Researcher: The target is a DUF393 domain-containing protein from Nosocomiicoccus: MKKVLVYDGECQLCNRFVNFAVKMNKNNDLYVTDFNSQWIKDLTFQVNSNHVSYISKHKVYEKSDAVLHYLVDANDYFKPLLVTKLIPRKLRNSLYDYVAKNRHKYNKKCTVKSVKFYQMYLK

The starting minibinder has 69 residues: LFELFKNYLTFAIRNTLKDNYDEMIKQFREETGDEEEVEALKKYLEENFEKDVEEDVEEMLFFYMVFLN

Computed backbone of the complex, before any changes:
Amino acid sequence: MKKVLVYDGECQLCNRFVNFAVKMNKNNDLYVTDFNSQWIKDLTFQVNSNHVSYISKHKVYEKSDAVLHYLVDANDYFKPLLVTKLIPRKLRNSLYDYVAKNRHKYNKKCTVKSVKFYQMYLK
Amino acid sequence: LFELFKNYLTFAIRNTLKDNYDEMIKQFREETGDEEEVEALKKYLEENFEKDVEEDVEEMLFFYMVFLN
């Protein structure tokens, strides 16, 4: 089953993260899509459009958990980042919500999509 | 402790980029078939490797501070 990161394609910070995650990815089971894709429209359940989500087989990770678990699943070298889960999720998600609310303030890099991104993108 | 964390991320990113560069060179060779252009790409990537590693380490640290604490 495909493991899919769902993000806001109009958010430059989110696009910056997706570009980095795609670059680091070594897992052929990982994909990306945005909230406007046909893949999201065909889902049997709704995904919250206010934050990034990571749909993994039996789980839907949200916010910082989505970022963490996607990176860890993408590249085994990132698995030690799981110690970050020792910080209570409420505290981690509060920082995420602050950054997400102000996400337009972090639009400082050009986000050119790679060939690898298009290979991982679900229409 | 920060120094150990940064050193580990640098190790992880160096290995990932090395693999990415090897794949890029392989695909470029298959696409063009021109060994002069392939050698030029290899030289360019070799000259920029340490810069690319540093940039990706900074990018990972940024995302860690912003998203993961």
């Amino acid at each position: 089953m495909k493991k899919v990161l769902v993000y806001d394609g109009e958010c430059q910070l989110c696009n910056r993260f997706v570009n980095f995650a795609v670059k680091m990815n070594k897992n052929n089971d990982l994909y990306v899509t945005d909230f406007n894709s046909q893949w999201i429209k065909d889902l049997t359940f709704q995904v919250n459009s206010n934050h990034v989500s990571y749909i993994s087989k039996h789980k839907v990770y949200e916010k910082s958990d989505a970022v963490l678990h996607y990176l860890v699943d993408a590249n085994d070298y990132f698995k030690p980042l799981l110690v970050t889960k020792l910080i209570p999720r409420k505290l981690r998600n509060s920082l995420y919500d602050y950054v997400a609310k102000n996400r337009h303030k972090y639009n400082k890099k050009c986000t050119v999509k790679s060939v690898k991104f298009y290979q991982m993108y679900l229409k | 402790l920060f120094e150990l964390f940064k050193n580990y991320l640098t190790f992880a990113i160096r290995n990932t980029l090395k693999d990415n560069y090897d794949e890029m060179i392989k695909q470029f060779r298959e696409e063009t078939g021109d060994e002069e252009e392939v050698e030029a790409l290899k030289k360019y990537l070799e000259e920029n490797f340490e810069k690319d590693v540093e940039e990706d380490v900074e990018e990972m640290l940024f995302f860690y501070m912003v998203f993961l604490n």

Where do they meet?

Modeller: Two binder helices cover a largely hydrophobic surface. The first lies along target Met24, Lys26 and Tyr77, while the second reaches target Leu13, Phe17, Phe20 and Val67, beside Arg16 and Lys23. Every structure, and every rise or fall in affinity, is a computational estimate rather than a measurement.

Researcher: Taking the best design so far as the parent each time, what do binder mutations Leu1Gln and Asp56Asn do?

Modeller: They are expected to enhance affinity, and this mutant becomes the parent. Neutral Asn56 trades a salt bridge with target Lys23 for packing against target Met24, while Gln1 grazes target Leu91. Binder Glu58 also gains a salt bridge to target Lys105. Neither mutation can be credited alone.

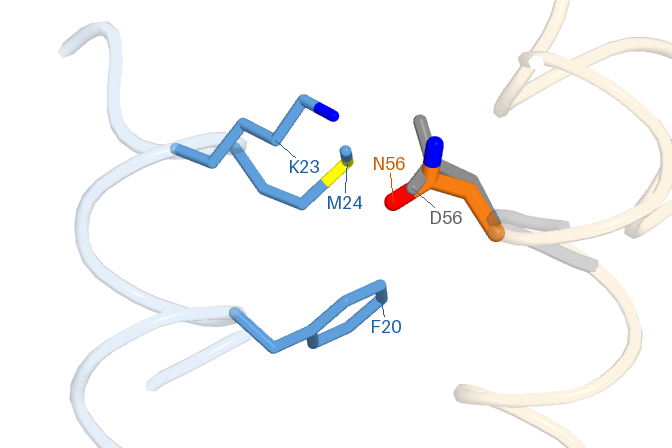
Asp56Asn near target Phe20, Lys23 and Met24, with the old binder overlaid on the new pose, the old side chain gray, the new orange and target residues blue. In every panel, a dashed line is a polar contact in that particular model; the text follows the consensus of the predictions, so the two can differ.

Researcher: What about Phe62Glu, Phe63Glu, Met65Val and Asn69Thr?

Modeller: Expect sharply reduced affinity, with no reliable binding pose. The phenylalanines cover target Leu13, Arg16, Phe17 and Phe20 in the parent. Burying carboxylates there probably costs more than the arginine can repay.

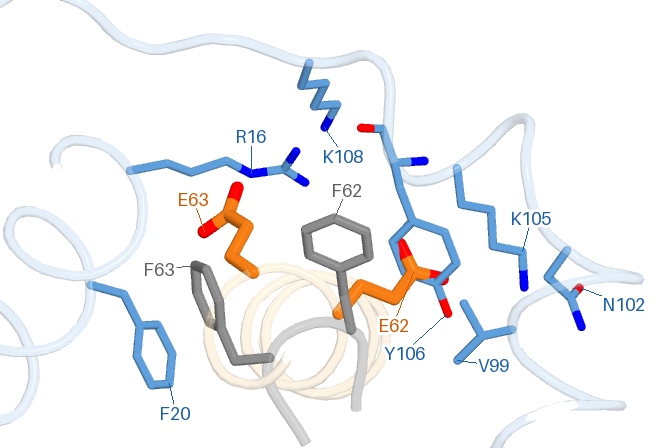
Phe63Glu and Phe62Glu on the parent's pose, near target Arg16, Phe20 and Tyr106.

Researcher: And Phe5Leu with Thr16Phe?

Modeller: This pair is expected to reduce affinity greatly, leaving the binder's placement uncertain. In the parent, Phe5 rests on target Leu81, and Thr16 hydrogen-bonds to target Asn75. Phenylalanine at 16 lacks the hydroxyl and may be too bulky.

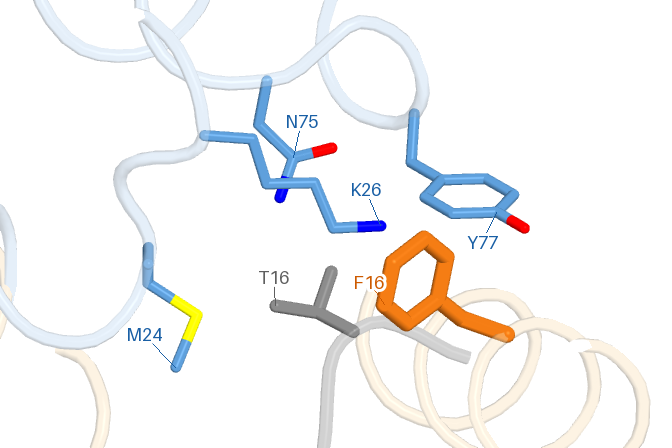
Thr16Phe on the parent's pose, near target Met24, Asn75 and Tyr77.

Researcher: How does Leu9Arg with Asn56Tyr fare?

Modeller: A large reduction in affinity is expected, and no clear pose emerges. The parent's Leu9 only brushes target Leu81, while Asn56 lies against target Met24. Added charge or bulk could be responsible.

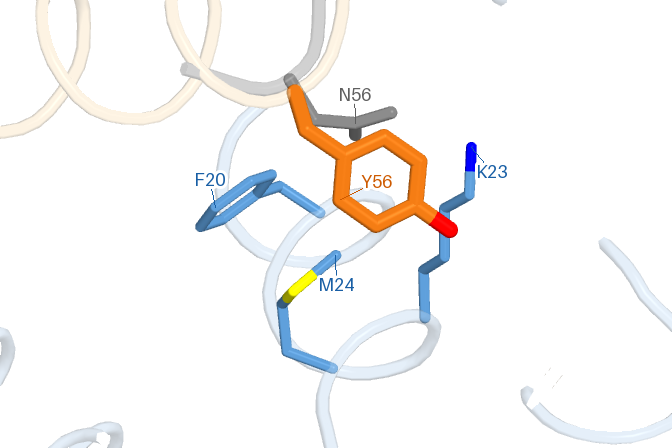
Asn56Tyr on the parent's pose, near target Phe20, Lys23 and Met24.

Researcher: Leu17Lys and Asn20Glu?

Modeller: They are expected to reduce affinity severely, with no dependable pose. The parent's Leu17 skims target Lys23 and Met24, and Asn20 hydrogen-bonds to that lysine's backbone. Glutamate cannot donate a hydrogen bond as the amide can, which may matter.

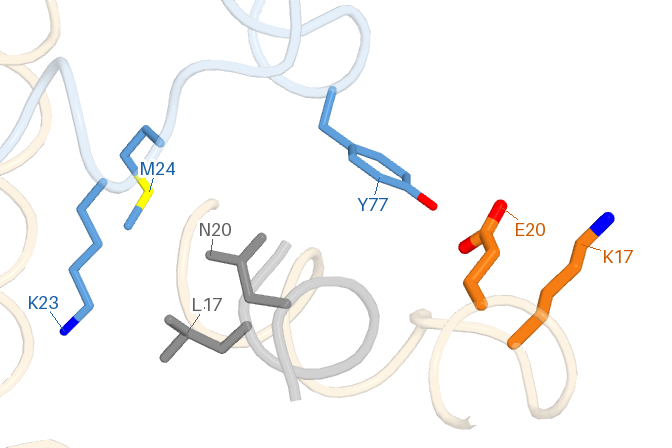
Asn20Glu and Leu17Lys on the parent's pose, near target Lys23, Met24 and Tyr77.

Researcher: What happens with Phe2Lys and Ala12Asp?

Modeller: Expected affinity is greatly reduced. Phe2 nestles against target Leu91, Ser94, Leu95 and Tyr98, whereas lysine only grazes Leu91 and Ser94. Asp12 still meets target Tyr77 and Phe78, but puts a charge against their rings. Both mutations plausibly weaken hydrophobic packing.

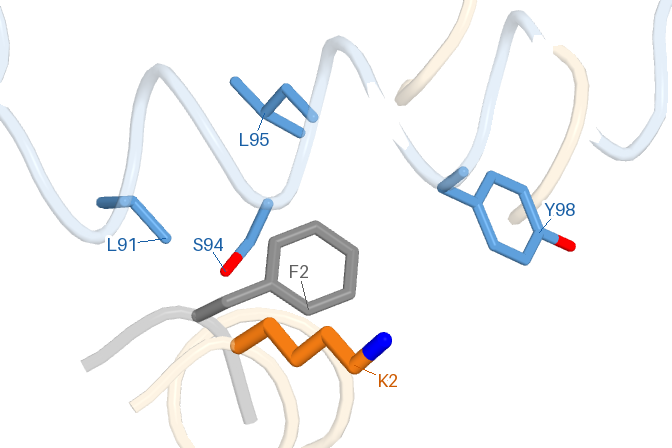
Phe2Lys beside target Leu91, Ser94, Leu95 and Tyr98.

Researcher: Consider Asn15Ile, Leu17Glu, Asn20Thr and Phe63Asp.

Modeller: Together they are expected to reduce affinity steeply, and the pose is unresolved. Aspartate seems a poor replacement for a ring lying on target Phe17 and Phe20, though the other mutations, facing target Tyr77 and Lys23, may contribute.

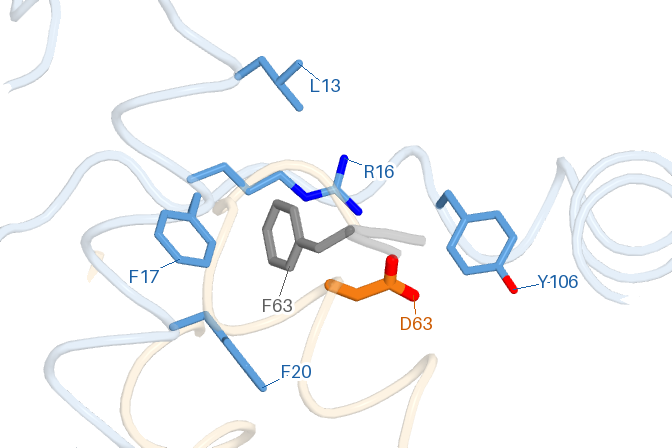
Phe63Asp on the parent's pose, near target Arg16, Phe17 and Phe20.

Researcher: What of Leu9Arg, Ile13Ser, Thr16Tyr and Glu58Asp?

Modeller: Much reduced affinity is expected, without a trustworthy pose. The parent's Ile13 contacts target Phe78, and Glu58 bonds to target Tyr98, Lys105 and Tyr106. Serine offers less nonpolar surface and aspartate less reach, while tyrosine at 16 may disrupt the bond to target Asn75.

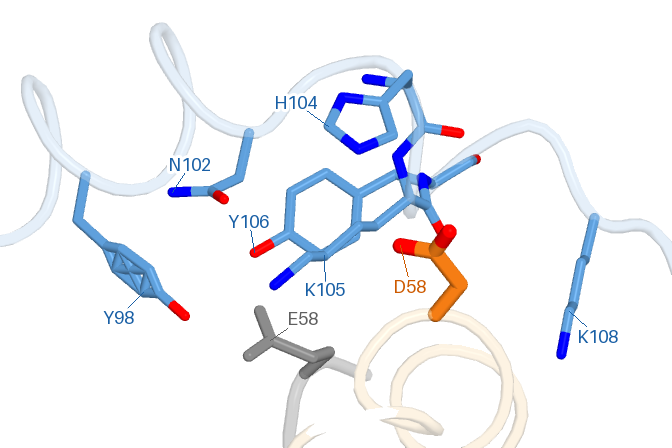
Glu58Asp on the parent's pose, near target Tyr98, Lys105 and Tyr106.

Researcher: And Ala12Tyr with Glu58Ser?

Modeller: These are expected to reduce affinity heavily, and the mutant cannot be placed reliably. Tyrosine may crowd target Tyr77 and Phe78 where alanine fits, and serine is probably too short to reach target Lys105 and Tyr106.

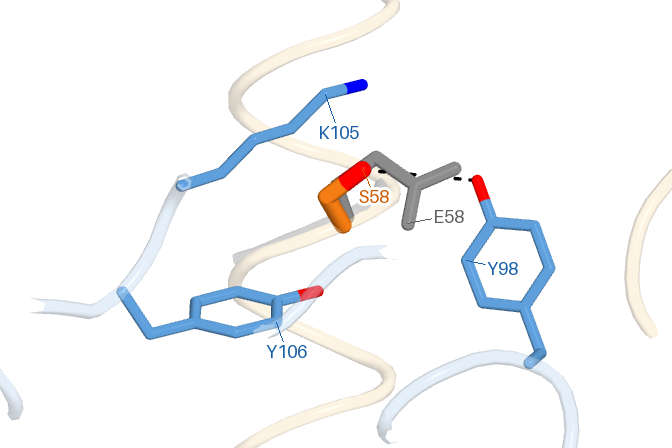
Glu58Ser with target Tyr98, Lys105 and Tyr106.

Researcher: How about Glu58Phe and Met65Ala?

Modeller: Enhanced affinity is expected, so both mutations join the parent. Phe58 gives up glutamate's hydrogen bonds and salt bridge to lie against target Val99, Asn102, Arg103 and Tyr106. Ala65 loses target Leu95 but keeps Tyr96 and Val99. Aromatic packing may outweigh the lost polar bonds, although the two effects are not separated.

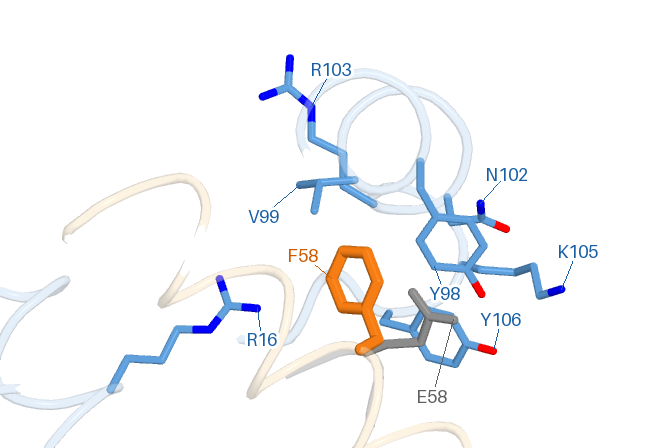
Glu58Phe among target Val99, Asn102, Arg103 and Tyr106.

Researcher: Ala12Tyr, Asp19His, Val66Phe and Phe67Tyr?

Modeller: The set is expected to reduce affinity drastically, with no settled pose. The parent's Asp19 pairs with target Lys26, Val66 touches target Leu13, and Phe67 sits among target Leu13, Phe17 and Val67. Lost charge, crowding and a buried hydroxyl are all possible causes.

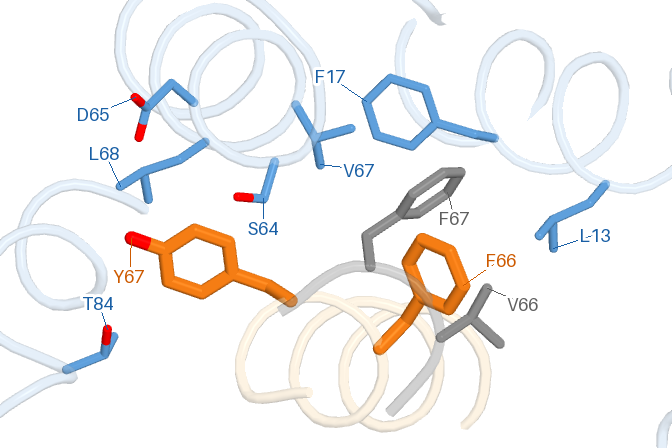
Phe67Tyr and Val66Phe with target Leu13, Phe17 and Val67.

Researcher: What do Asp19Asn, Asn56Trp, Phe63Ile and Phe67Pro do?

Modeller: Expect a major reduction in affinity and an uncertain pose. Proline removes the ring contacting target Leu13, Phe17 and Val67 and may distort the binder's helix. Asn19 also cannot form a salt bridge with target Lys26, but no single mutation can be blamed.

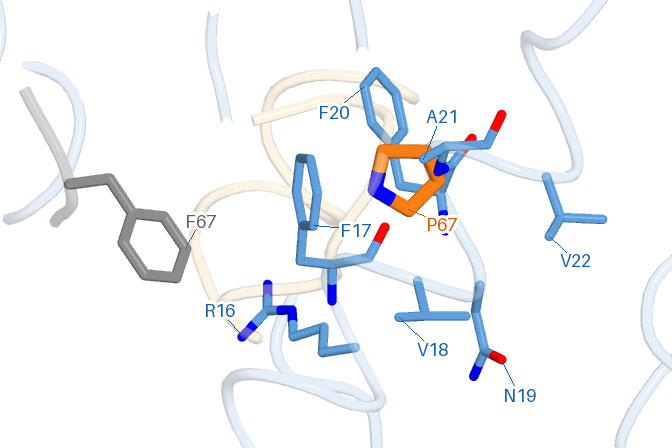
Phe67Pro on the parent's pose, with target Arg16, Phe17 and Phe20.

Researcher: And Phe5Pro, Asn15His, Met24Glu and Phe63Ile?

Modeller: This mutant is expected to enhance affinity and becomes the parent. Ile63 loses target Arg16 but keeps hydrophobic contact with Phe17 and Phe20. Pro5 and His15 retain their predecessors' partners, target Leu91 and Tyr77, and binder position 24 has no steady contact either way. Elsewhere, binder Glu54 gains a hydrogen bond to target Tyr106, while other contacts disappear. The contacts do not clearly explain the gain.

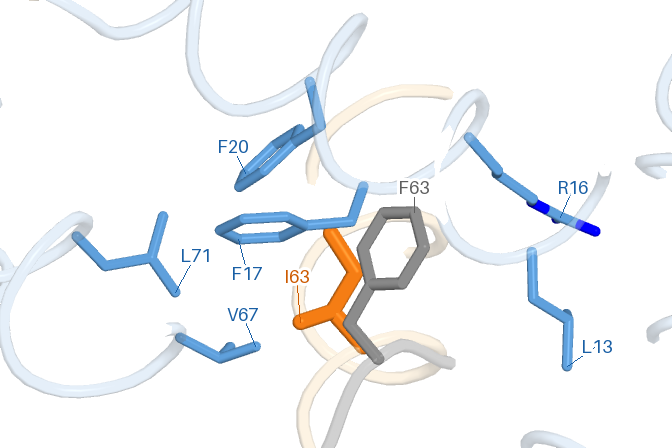
Phe63Ile with target Arg16, Phe17 and Phe20.

Researcher: What about Leu17Pro and Asp52Gly?

Modeller: They are expected to reduce affinity sharply, leaving no credible pose. Both parent residues engage target Lys23, leucine by packing and aspartate by a salt bridge. Proline and glycine may also destabilize the binder's helices.

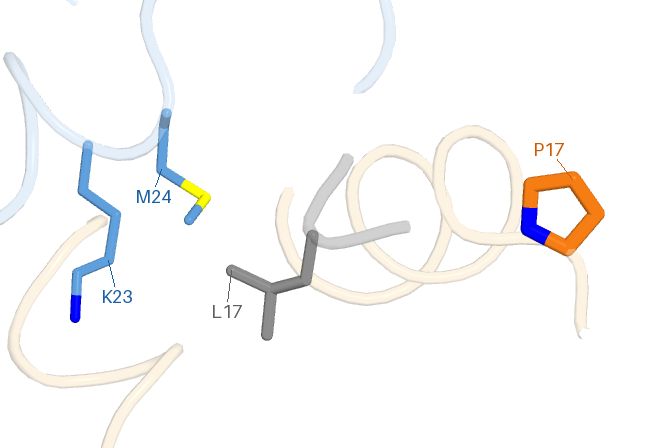
Leu17Pro on the parent's pose, near target Lys23 and Met24.

Researcher: Asn56Asp and Ile63Phe?

Modeller: A large reduction in affinity is expected, with the pose undetermined. The parent's Asn56 meets target Met24, and Ile63 meets target Phe17 and Phe20. Both replacements made contacts in the starting design, so their suitability apparently depends on the surrounding sequence.

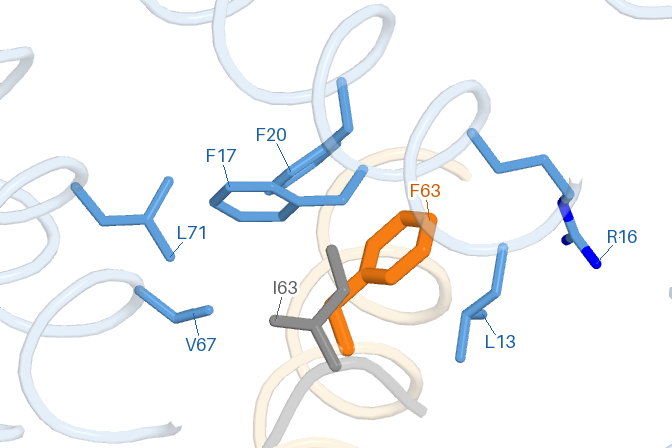
Ile63Phe with target Phe17, Phe20 and Leu71.

Researcher: How do Phe62Asp and Phe67Ile fare?

Modeller: They are expected to reduce affinity greatly. Asp62 forms salt bridges with target Arg16 and Arg103 but loses Leu13. Ile67 touches target Val67 and Leu68 but no longer Leu13 or Phe17. The new charge pairs seemingly cannot replace that hydrophobic cover.

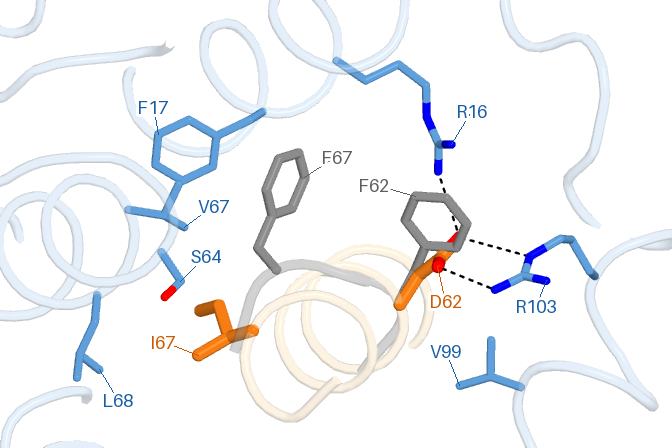
Phe67Ile and Phe62Asp with target Arg16, Phe17, Val67 and Arg103.

Researcher: And Tyr8Phe, Ala12Gly, Ile13Leu and Leu68Ile?

Modeller: Reduced affinity is expected. Phe8 loses tyrosine's hydrogen bond to the target Tyr77 backbone and its packing on target Pro80. Gly12 scarcely reaches Tyr77, and binder Phe11 and His15 lose it, although Leu13 and others gain contact with it. Ile68 loses target Ser64. A rearranged grip around target Tyr77 may explain the decline.

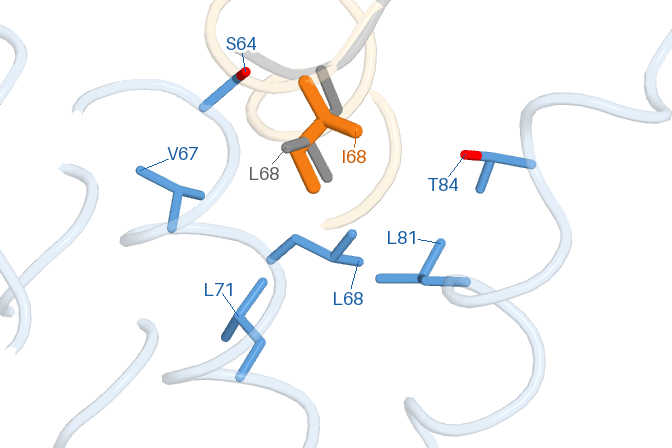
Leu68Ile beside target Ser64, Val67 and Leu68.

Researcher: Which design is best overall?

Modeller: The one carrying Leu1Gln, Phe5Pro, Asn15His, Met24Glu, Asp56Asn, Glu58Phe, Phe63Ile and Met65Ala. Together they are expected to enhance affinity greatly over the start, and the interface is confidently predicted. Its sequence is: QFELPKNYLTFAIRHTLKDNYDEEIKQFREETGDEEEVEALKKYLEENFEKDVEENVFEMLFIYAVFLN

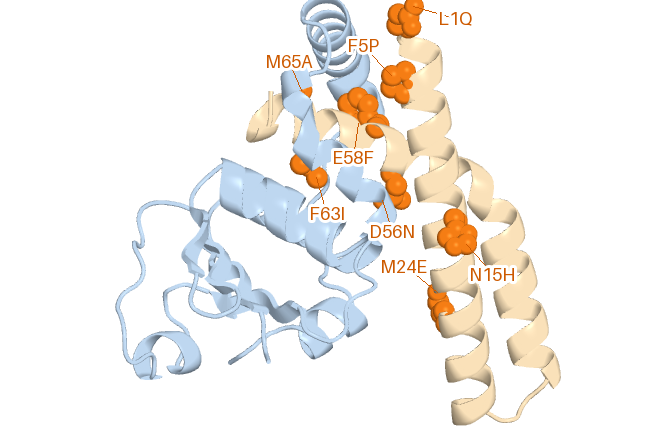
The final complex, with the target pale blue, the binder pale orange and side chains that differ from the start as orange spheres.

Researcher: What does this target want from a binder?

Modeller: The predictions favor a hydrophobic second helix, with Phe62, Ile63 and Phe67 covering target Leu13, Phe17 and Phe20. They also favor aromatic Phe58 near target Tyr106 together with small Ala65, and neutral Asn56 against target Met24.

On the first helix, they favor aromatic Phe2 by target Leu91 and Leu95, and small, nonpolar Ala12 by target Tyr77. Binder Tyr8, Thr16 and Asn20 supply hydrogen bonds to target Tyr77, Asn75 and Lys23 respectively, while acidic binder residues 19, 52 and 59 pair with target Lys26, Lys23 and Arg16.

They disfavor acids at binder positions 62 and 63, charge at 2, charge or bulk at 12, aromatic rings at 16 and 56, and proline at 17 or 67, though proline is tolerated at 5. Because every mutant combines mutations, each of these preferences remains an inference.